Engineer: The target is 3-hydroxyacyl-CoA dehydrogenase from Actinomycetota.

Target sequence: MTPTRHRASPFHDNVVPLRLPAPLTAVQGTLALDLQPRLDPPAVAGPDLRRRRDVERWAHRFAQAAVEIVGGDRPASQLLRWTSREVQQDLERRAMLVARAGGHNPGVARVQPVRPRVRSVHSCFTAPDVAEVSVHVRYGQRSRAVAARFERRGGRWLCTALEFA

Starting minibinder: MDSLLRLIKKMLKRQKSREDKRRVLKSFLKSFLEDDDSELSEEFRSYYKDVKKNKSENYEEFVDDIIDEVE

The two are predicted to dock like this:
Amino acid sequence: MTPTRHRASPFHDNVVPLRLPAPLTAVQGTLALDLQPRLDPPAVAGPDLRRRRDVERWAHRFAQAAVEIVGGDRPASQLLRWTSREVQQDLERRAMLVARAGGHNPGVARVQPVRPRVRSVHSCFTAPDVAEVSVHVRYGQRSRAVAARFERRGGRWLCTALEFA
Amino acid sequence: MDSLLRLIKKMLKRQKSREDKRRVLKSFLKSFLEDDDSELSEEFRSYYKDVKKNKSENYEEFVDDIIDEVE
């Protein structure tokens, strides 16, 4: 809740004005020689911030569950209500492959699976109710990418496309 | 790198315009290029230097070159 003003006009006395470029670390989060992304002020202001925060919070939870599913640590059925048929079938197929590859070496404790951890989520709205989300997942020191499309349906975000790399 | 390009291709193929492809790809790359000690960031930097041979002189051209590569 902003001080003194309700959401009558998000930009008049709005405390979410231009967030000046964040401190040095945000402006140059990568010091890659050739591929330093430019950190312009957010292109999306005011009205979209709440939707962006909502989908990114959900995508974080969704992606964590999804990588646990494909790693064999969570049943795919837990995402049934939040995935399209195609995405659900892909999750089930990926989980099946891991179960079959599970070795049966009695008495041998191999390296424990590294728990996946979602590190960051970024979203790009291509329509008011459609967001493309990128997810950076860490497996210890290794990184993997997840890309997903979420569509707003009936008060929830449905994952309608999902790719792992 | 092949799996990353395959993911990017699928992600961009579902976009309706080149403008949307650019916006989506920039958002995707932000997740990885801002973390310069990640394996993925190193893969993108290597791809840029080795495959393109300085074809892209800046971030915007790099984005467009990726789009052209996966189309």

Analyst: Every structure and binding outcome here is computed rather than measured.

Engineer: What happens with R45->E in the binder's helix 3 and Y59->L in helix 4?

Analyst: Predicted affinity is essentially unchanged. Neither position holds a lasting contact with the target before or after, which probably explains why a charge reversal and the loss of an aromatic ring pass unnoticed. The starting design remains the incumbent.

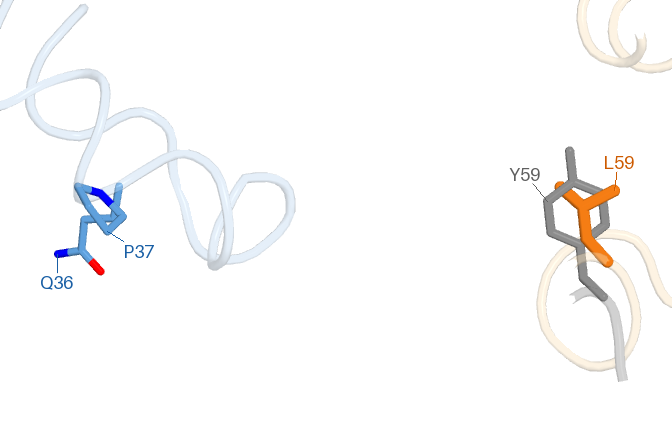
Y59->L near target Q36 and P37, with the old side chain gray, the new one orange and target residues blue. Each close-up shows one of several predicted models, with close polar atoms joined by dashes; the text counts only contacts that most of the models share.

Engineer: And S17->T, in the loop after helix 1?

Analyst: It scores level with the incumbent and is not kept. Threonine adds a methyl group beside the hydroxyl, but neither residue engages the target.

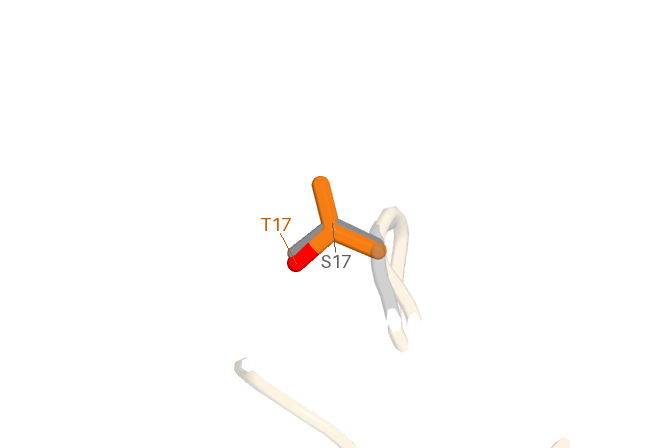
S17->T, with no target residue close enough to draw.

Engineer: How does F62->L in helix 4 fare?

Analyst: There is no predicted gain or loss, so the incumbent stays. The binder settles somewhat differently on the target, though neither the ring nor the smaller leucine makes a stable contact with it.

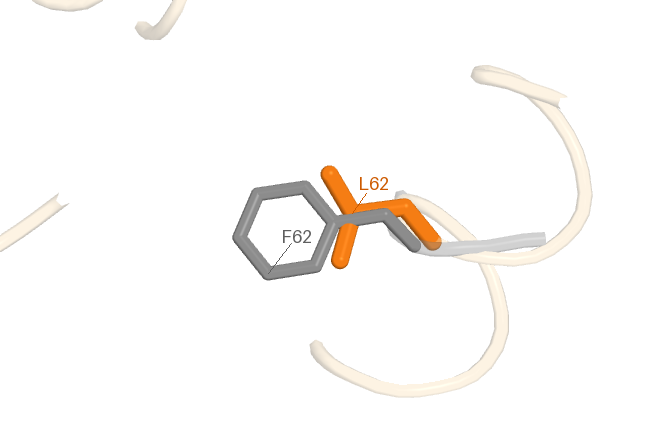
F62->L, with the old binder laid onto the new pose and no target residue near enough to show.

Engineer: What about R23->M in helix 2?

Analyst: The modelled interaction is about as strong as before, and R23 stays. Arginine lies against target C124 and hydrogen-bonds to the backbone of target F125. Methionine keeps the C124 contact but cannot donate that bond, while binder E34 gains one to target H122. Either the F125 bond matters little or the new one offsets it.

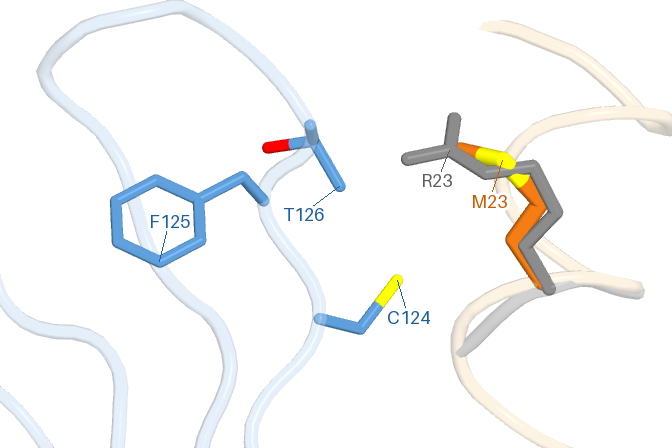
R23->M beside target C124, F125 and T126.

Engineer: What does D36->V do in the loop after helix 2?

Analyst: It leaves predicted affinity where it was and is dropped. The aspartate only grazes target G29 and T30. With valine that contact fades and the binder repositions, so the acid seems to have contributed little.

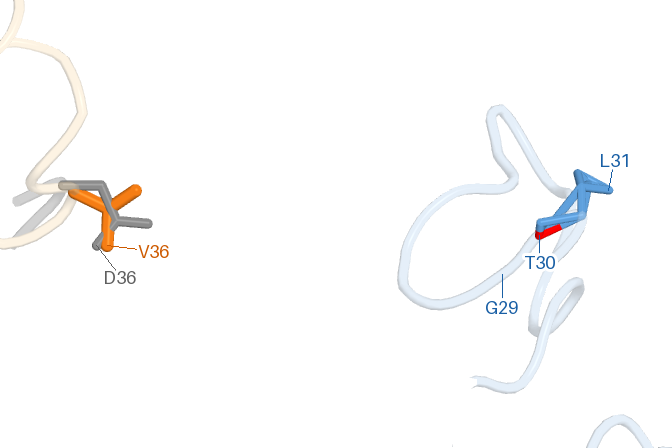
D36->V near target G29, T30 and L31.

Engineer: And S31->N, back in helix 2?

Analyst: It is neither a better nor a poorer predicted binder. Serine hydrogen-bonds to target H122 and S134. The longer asparagine bonds to target S120 and S134 and to the backbone of S134, and its own backbone bonds to target H136. It also rests against H122, V135 and H136. An amide suits these polar strand residues, yet a richer set of contacts brings no predicted benefit, and the incumbent holds.

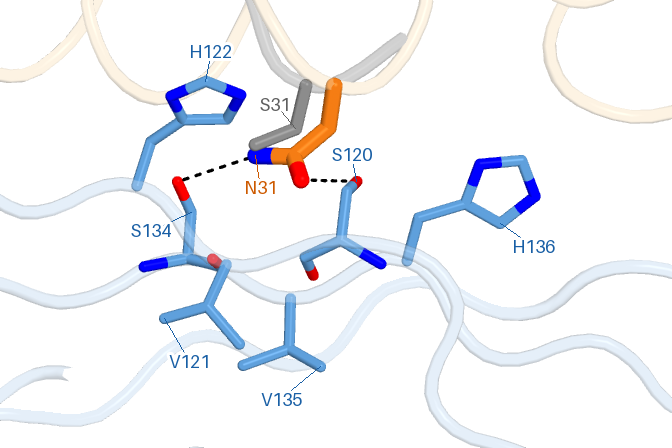
S31->N among target S120, V121, H122, S134, V135 and H136.

Engineer: Suppose L7->V in helix 1 comes with R45->V in helix 3.

Analyst: The pair scores about even with the incumbent and is not adopted. Leucine spreads over target A145, V146, A147, E163, F164 and A165, a largely nonpolar patch. The shorter valine reaches only E163 and A165. Position 45 stays out of contact, and binder Y59 now meets target L35. A smaller aliphatic residue appears tolerable at 7, at least in this combination.

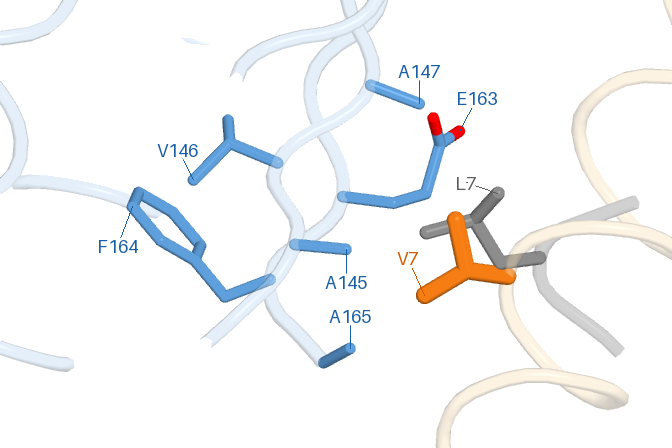
L7->V over target A145, V146, A147, E163, F164 and A165.

Engineer: What comes of L40->I in helix 3?

Analyst: Predicted affinity increases, and this becomes the incumbent. Leucine sits against target S143 and A145, and isoleucine keeps both while adding R144. The two are equally large and similarly hydrophobic, but isoleucine branches closer to the backbone, which may fit this strand better. Elsewhere, binder K30 meets target P37, binder Y59 meets target L35, and binder E34 hydrogen-bonds to target H122. The mutation earns the credit, although its effect may be partly indirect.

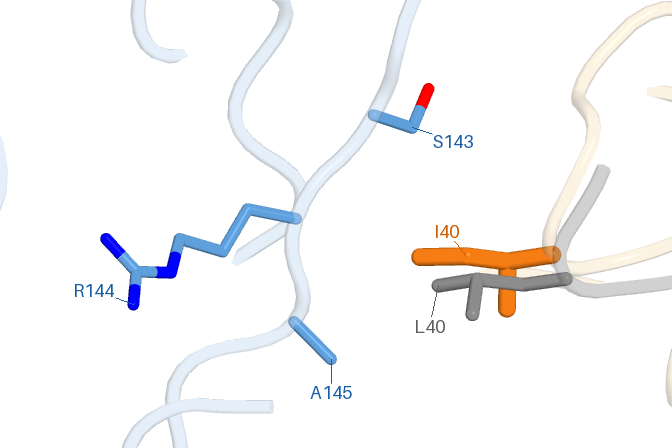
L40->I against target S143, R144 and A145.

Engineer: With I40 in place, what about D20->N and S31->H, both in helix 2?

Analyst: The result is a better predicted binder, and both mutations pass into the new incumbent. Position 20 only brushes target T126, whether acid or amide. Histidine at 31 gives up serine's hydrogen bond to target H122, but bonds to target S120 and S134 and to the S134 backbone, while lying against S120, V121, H122, S134 and V135.

The neighbors adjust too. Binder S3 gains contact with target A165, binder S27 with target C124, and binder F32 with target S134. Binder S27 loses its backbone bond to target S134, while binder F28 leaves target A145 and binder L33 leaves target P37.

Histidine offers a flat ring as well as hydrogen bonding, which could explain why this round differs from the asparagine one. But I40 and N20 were absent then, and no variant separates H31 from N20.

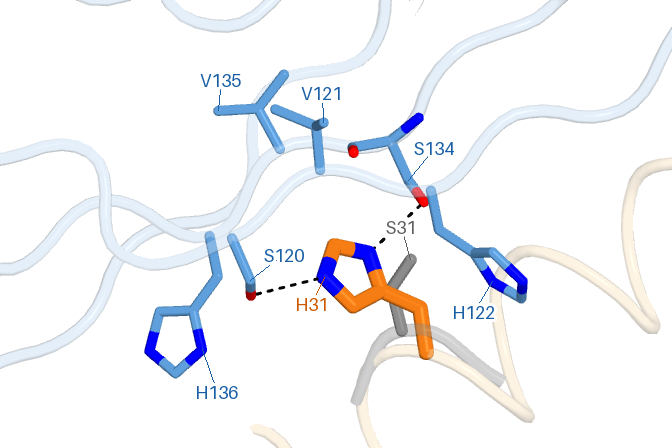
S31->H among target S120, V121, H122, S134, V135 and H136, with the old binder laid onto the new pose.

Engineer: How do the loop mutations S17->T and D35->E work together?

Analyst: The modelled interaction gets neither stronger nor weaker, so both are set aside. Position 17 again stays clear of the target. Binder D35 forms a salt bridge with target R119 and leans on target H136, whereas the longer glutamate hydrogen-bonds to target S120 and H136. The binder moves, and its E39 loses a salt bridge to target R144. The new bonds may make up for the lost charge pairs.

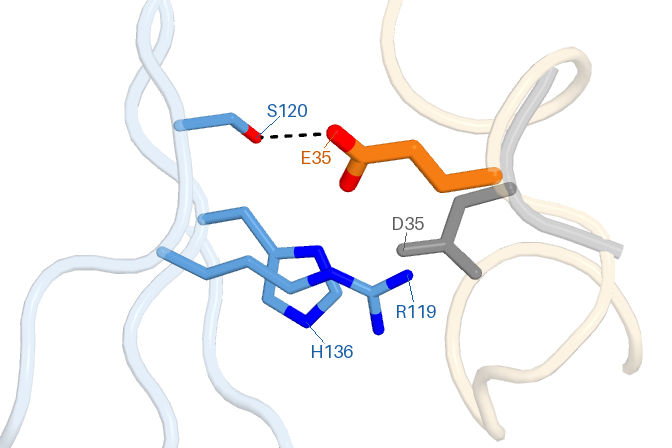
D35->E near target R119, S120 and H136, with the old binder laid onto the new pose.

Engineer: What about L7->Y in helix 1 with F32->L in helix 2?

Analyst: That is a large predicted loss, and the incumbent stands. Of leucine's broad patch, tyrosine at 7 retains only target A147 and E163. F32 had covered target S134, V135, H136 and A145, but leucine just skims V135 and A145. The binder shifts, bringing its F28 onto target V133 and A147, while binder S3, R14 and E39 lose their packing against target A165, E132 and R142, respectively.

Tyrosine may be too bulky for its site and leucine too small to replace the ring. With both changed together, the blame cannot be divided.

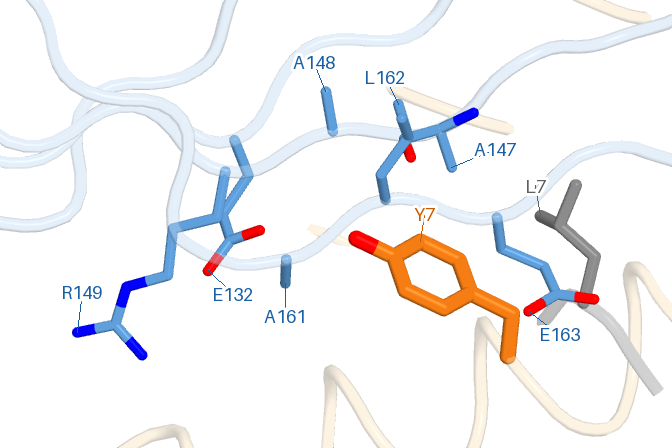
L7->Y near target E132, A147, A148, R149, A161, L162 and E163.

Engineer: And R14->K in helix 1 with E39->L in helix 3?

Analyst: Predicted affinity holds steady, and neither is carried forward. Binder R14 forms salt bridges with target E132 and E163 and touches target A161, but also sits near the like-charged target R149. Lysine keeps E163 and A161, gives up E132, and bonds through its backbone to R149. Binder E39 touches target R142, pairs with target R144 and hydrogen-bonds to the backbone of target S143. Leucine manages only a bond from its own backbone to S143.

In the altered pose, binder K10 forms a salt bridge with target E163, and binder M11 meets target A147 and A148. Binder F32 loses target H136, and binder D35 loses its bridge to target R119. The exchanges appear to balance.

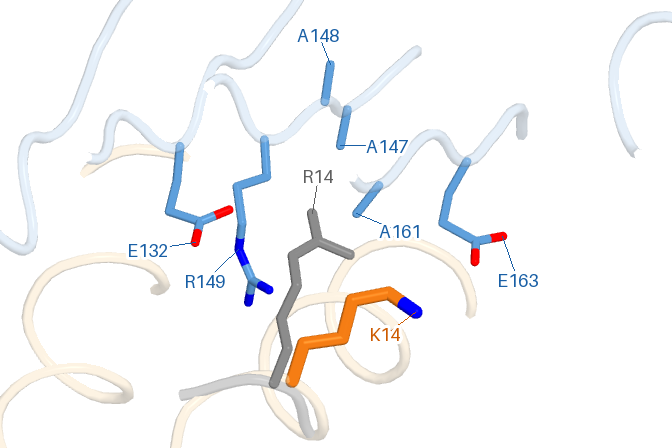
R14->K near target E132, A147, A148, R149, A161 and E163.

Engineer: What if F32->V in helix 2 is paired with E39->M in helix 3?

Analyst: This scores below the incumbent and is discarded. Valine at 32 keeps none of the ring's contacts, and methionine trades E39's interactions for contact with target A145. The binder reseats, its N20 reaching target T126 and its F28 target A145, while its D35 loses the bridge to target R119. Since a nonpolar residue at 39 was tolerated alongside K14, the missing ring is the likelier cause, though it is not isolated.

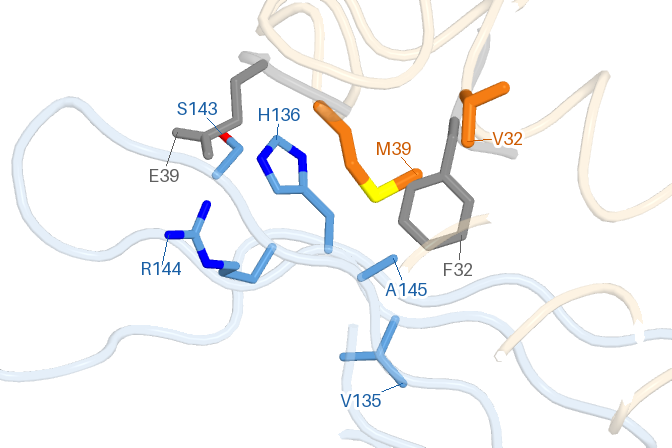
F32->V and E39->M near target V135, H136, S143, R144 and A145, with the old binder laid onto the new pose.

Engineer: How does R23->K in helix 2 compare?

Analyst: It ties in predicted affinity, so R23 remains. In the incumbent, arginine simply rests on target C124. Lysine does too, and adds a hydrogen bond to the backbone of target F125. Together with the methionine round, this suggests that the bond is optional and that several long side chains can serve.

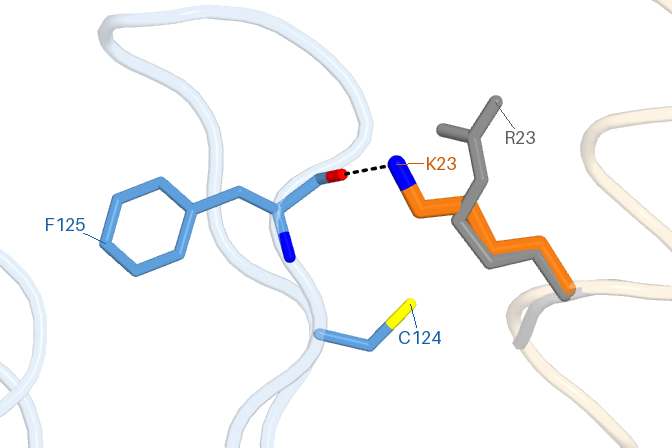
R23->K beside target C124 and F125, with the old binder laid onto the new pose.

Engineer: What about D35->E with S38->P, in the same loop?

Analyst: The modelled interaction gets weaker, and the incumbent is retained. Glutamate keeps the bridge to target R119 and the contact with target H136, adding hydrogen bonds to S120 and H136. Proline loses serine's faint contacts with target H136, R138 and S143. Binder D37 now engages target H136 and binder N20 meets target T126, but binder R14 stops packing against target E132 and binder I40 slips off target A145.

D35->E was harmless alongside T17, so I suspect proline, whose rigid backbone could distort the approach to helix 3. That remains an inference.

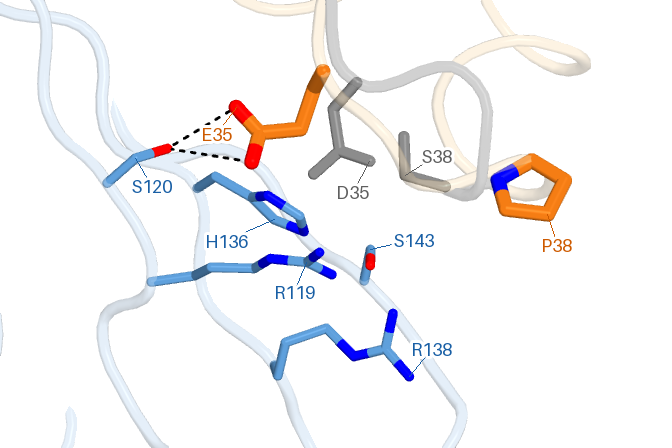
D35->E and S38->P near target R119, S120, H136, R138 and S143.

Engineer: And L4->F in helix 1?

Analyst: It makes a poorer predicted binder and is not kept. Leucine lightly touches target A145 and A165, and phenylalanine sits more firmly on A145. Binder F28 gains target V133 and A147, and binder N20 gains target T126, but binder R14 and E39 lose their packing against target E132 and R142. The larger ring may improve its own contact at the expense of the wider fit.

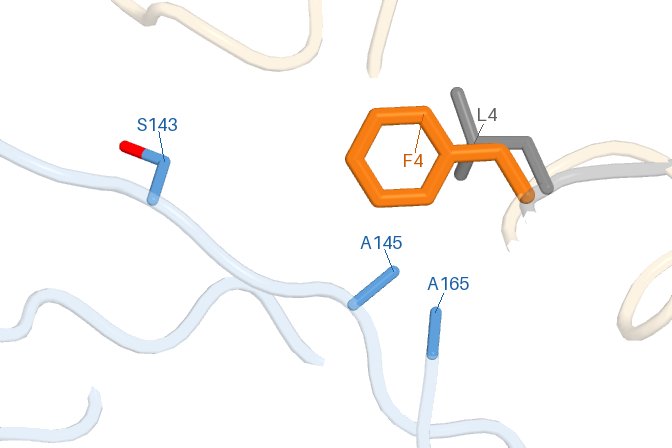
L4->F near target S143, A145 and A165.

Engineer: What does Y47->L in helix 3 do?

Analyst: Predicted affinity decreases, so Y47 stays. Neither residue has a persistent contact with the target. Binder N20 gains target T126 and binder R14 loses its packing against target E132, but these contacts do not clearly explain the result. The tyrosine might support the binder's own fold.

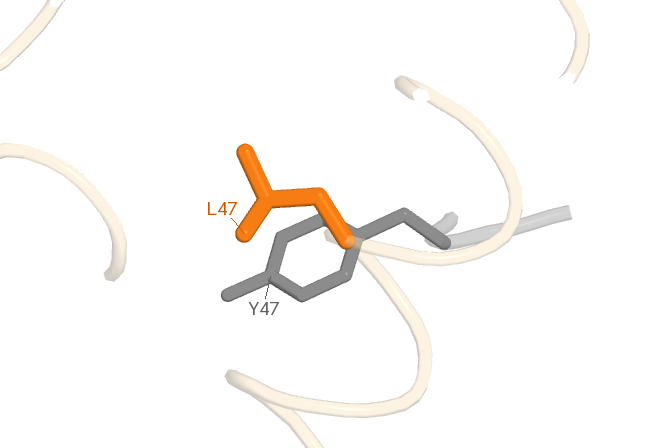
Y47->L, with no target residue close enough to draw.

Engineer: Which design is best overall?

Analyst: The one carrying L40->I, D20->N and S31->H. It is a better predicted binder than the starting design, and its interface is modelled with confidence.

Final sequence: MDSLLRLIKKMLKRQKSRENKRRVLKSFLKHFLEDDDSEISEEFRSYYKDVKKNKSENYEEFVDDIIDEVE

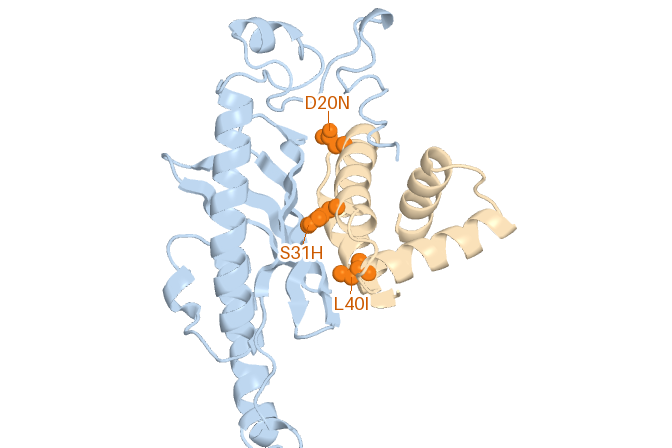
The whole final complex, with the target pale blue, the binder pale orange and the side chains that differ from the start as orange spheres.

Engineer: So what does this target want from a binder?

Analyst: The predictions favor close coverage of its strands, with charged partners around the edges. At binder 31, they favor histidine, in company with N20, against target S120, H122 and S134. At 32, they favor an aromatic ring spanning target S134 to H136 and A145. Isoleucine at 40 suits target S143 to A145, and an aliphatic residue at 7 suits the patch around target A147 and A165.

Around that center, the best design has a base at binder 14 facing target E132 and E163, and acids at 35 and 39 facing target R119 and R144. Individual salt bridges appear exchangeable, and position 23 accepts arginine, lysine or methionine.

The predictions argue against phenylalanine at binder 4 and leucine at 47, even though 47 lies off the interface. Shrinking F32, tyrosine at 7 and proline at 38 also look unfavorable, though each appears only in paired mutations. Extra contacts at one position do not guarantee a predicted gain, so the fit of the whole interface is the better guide.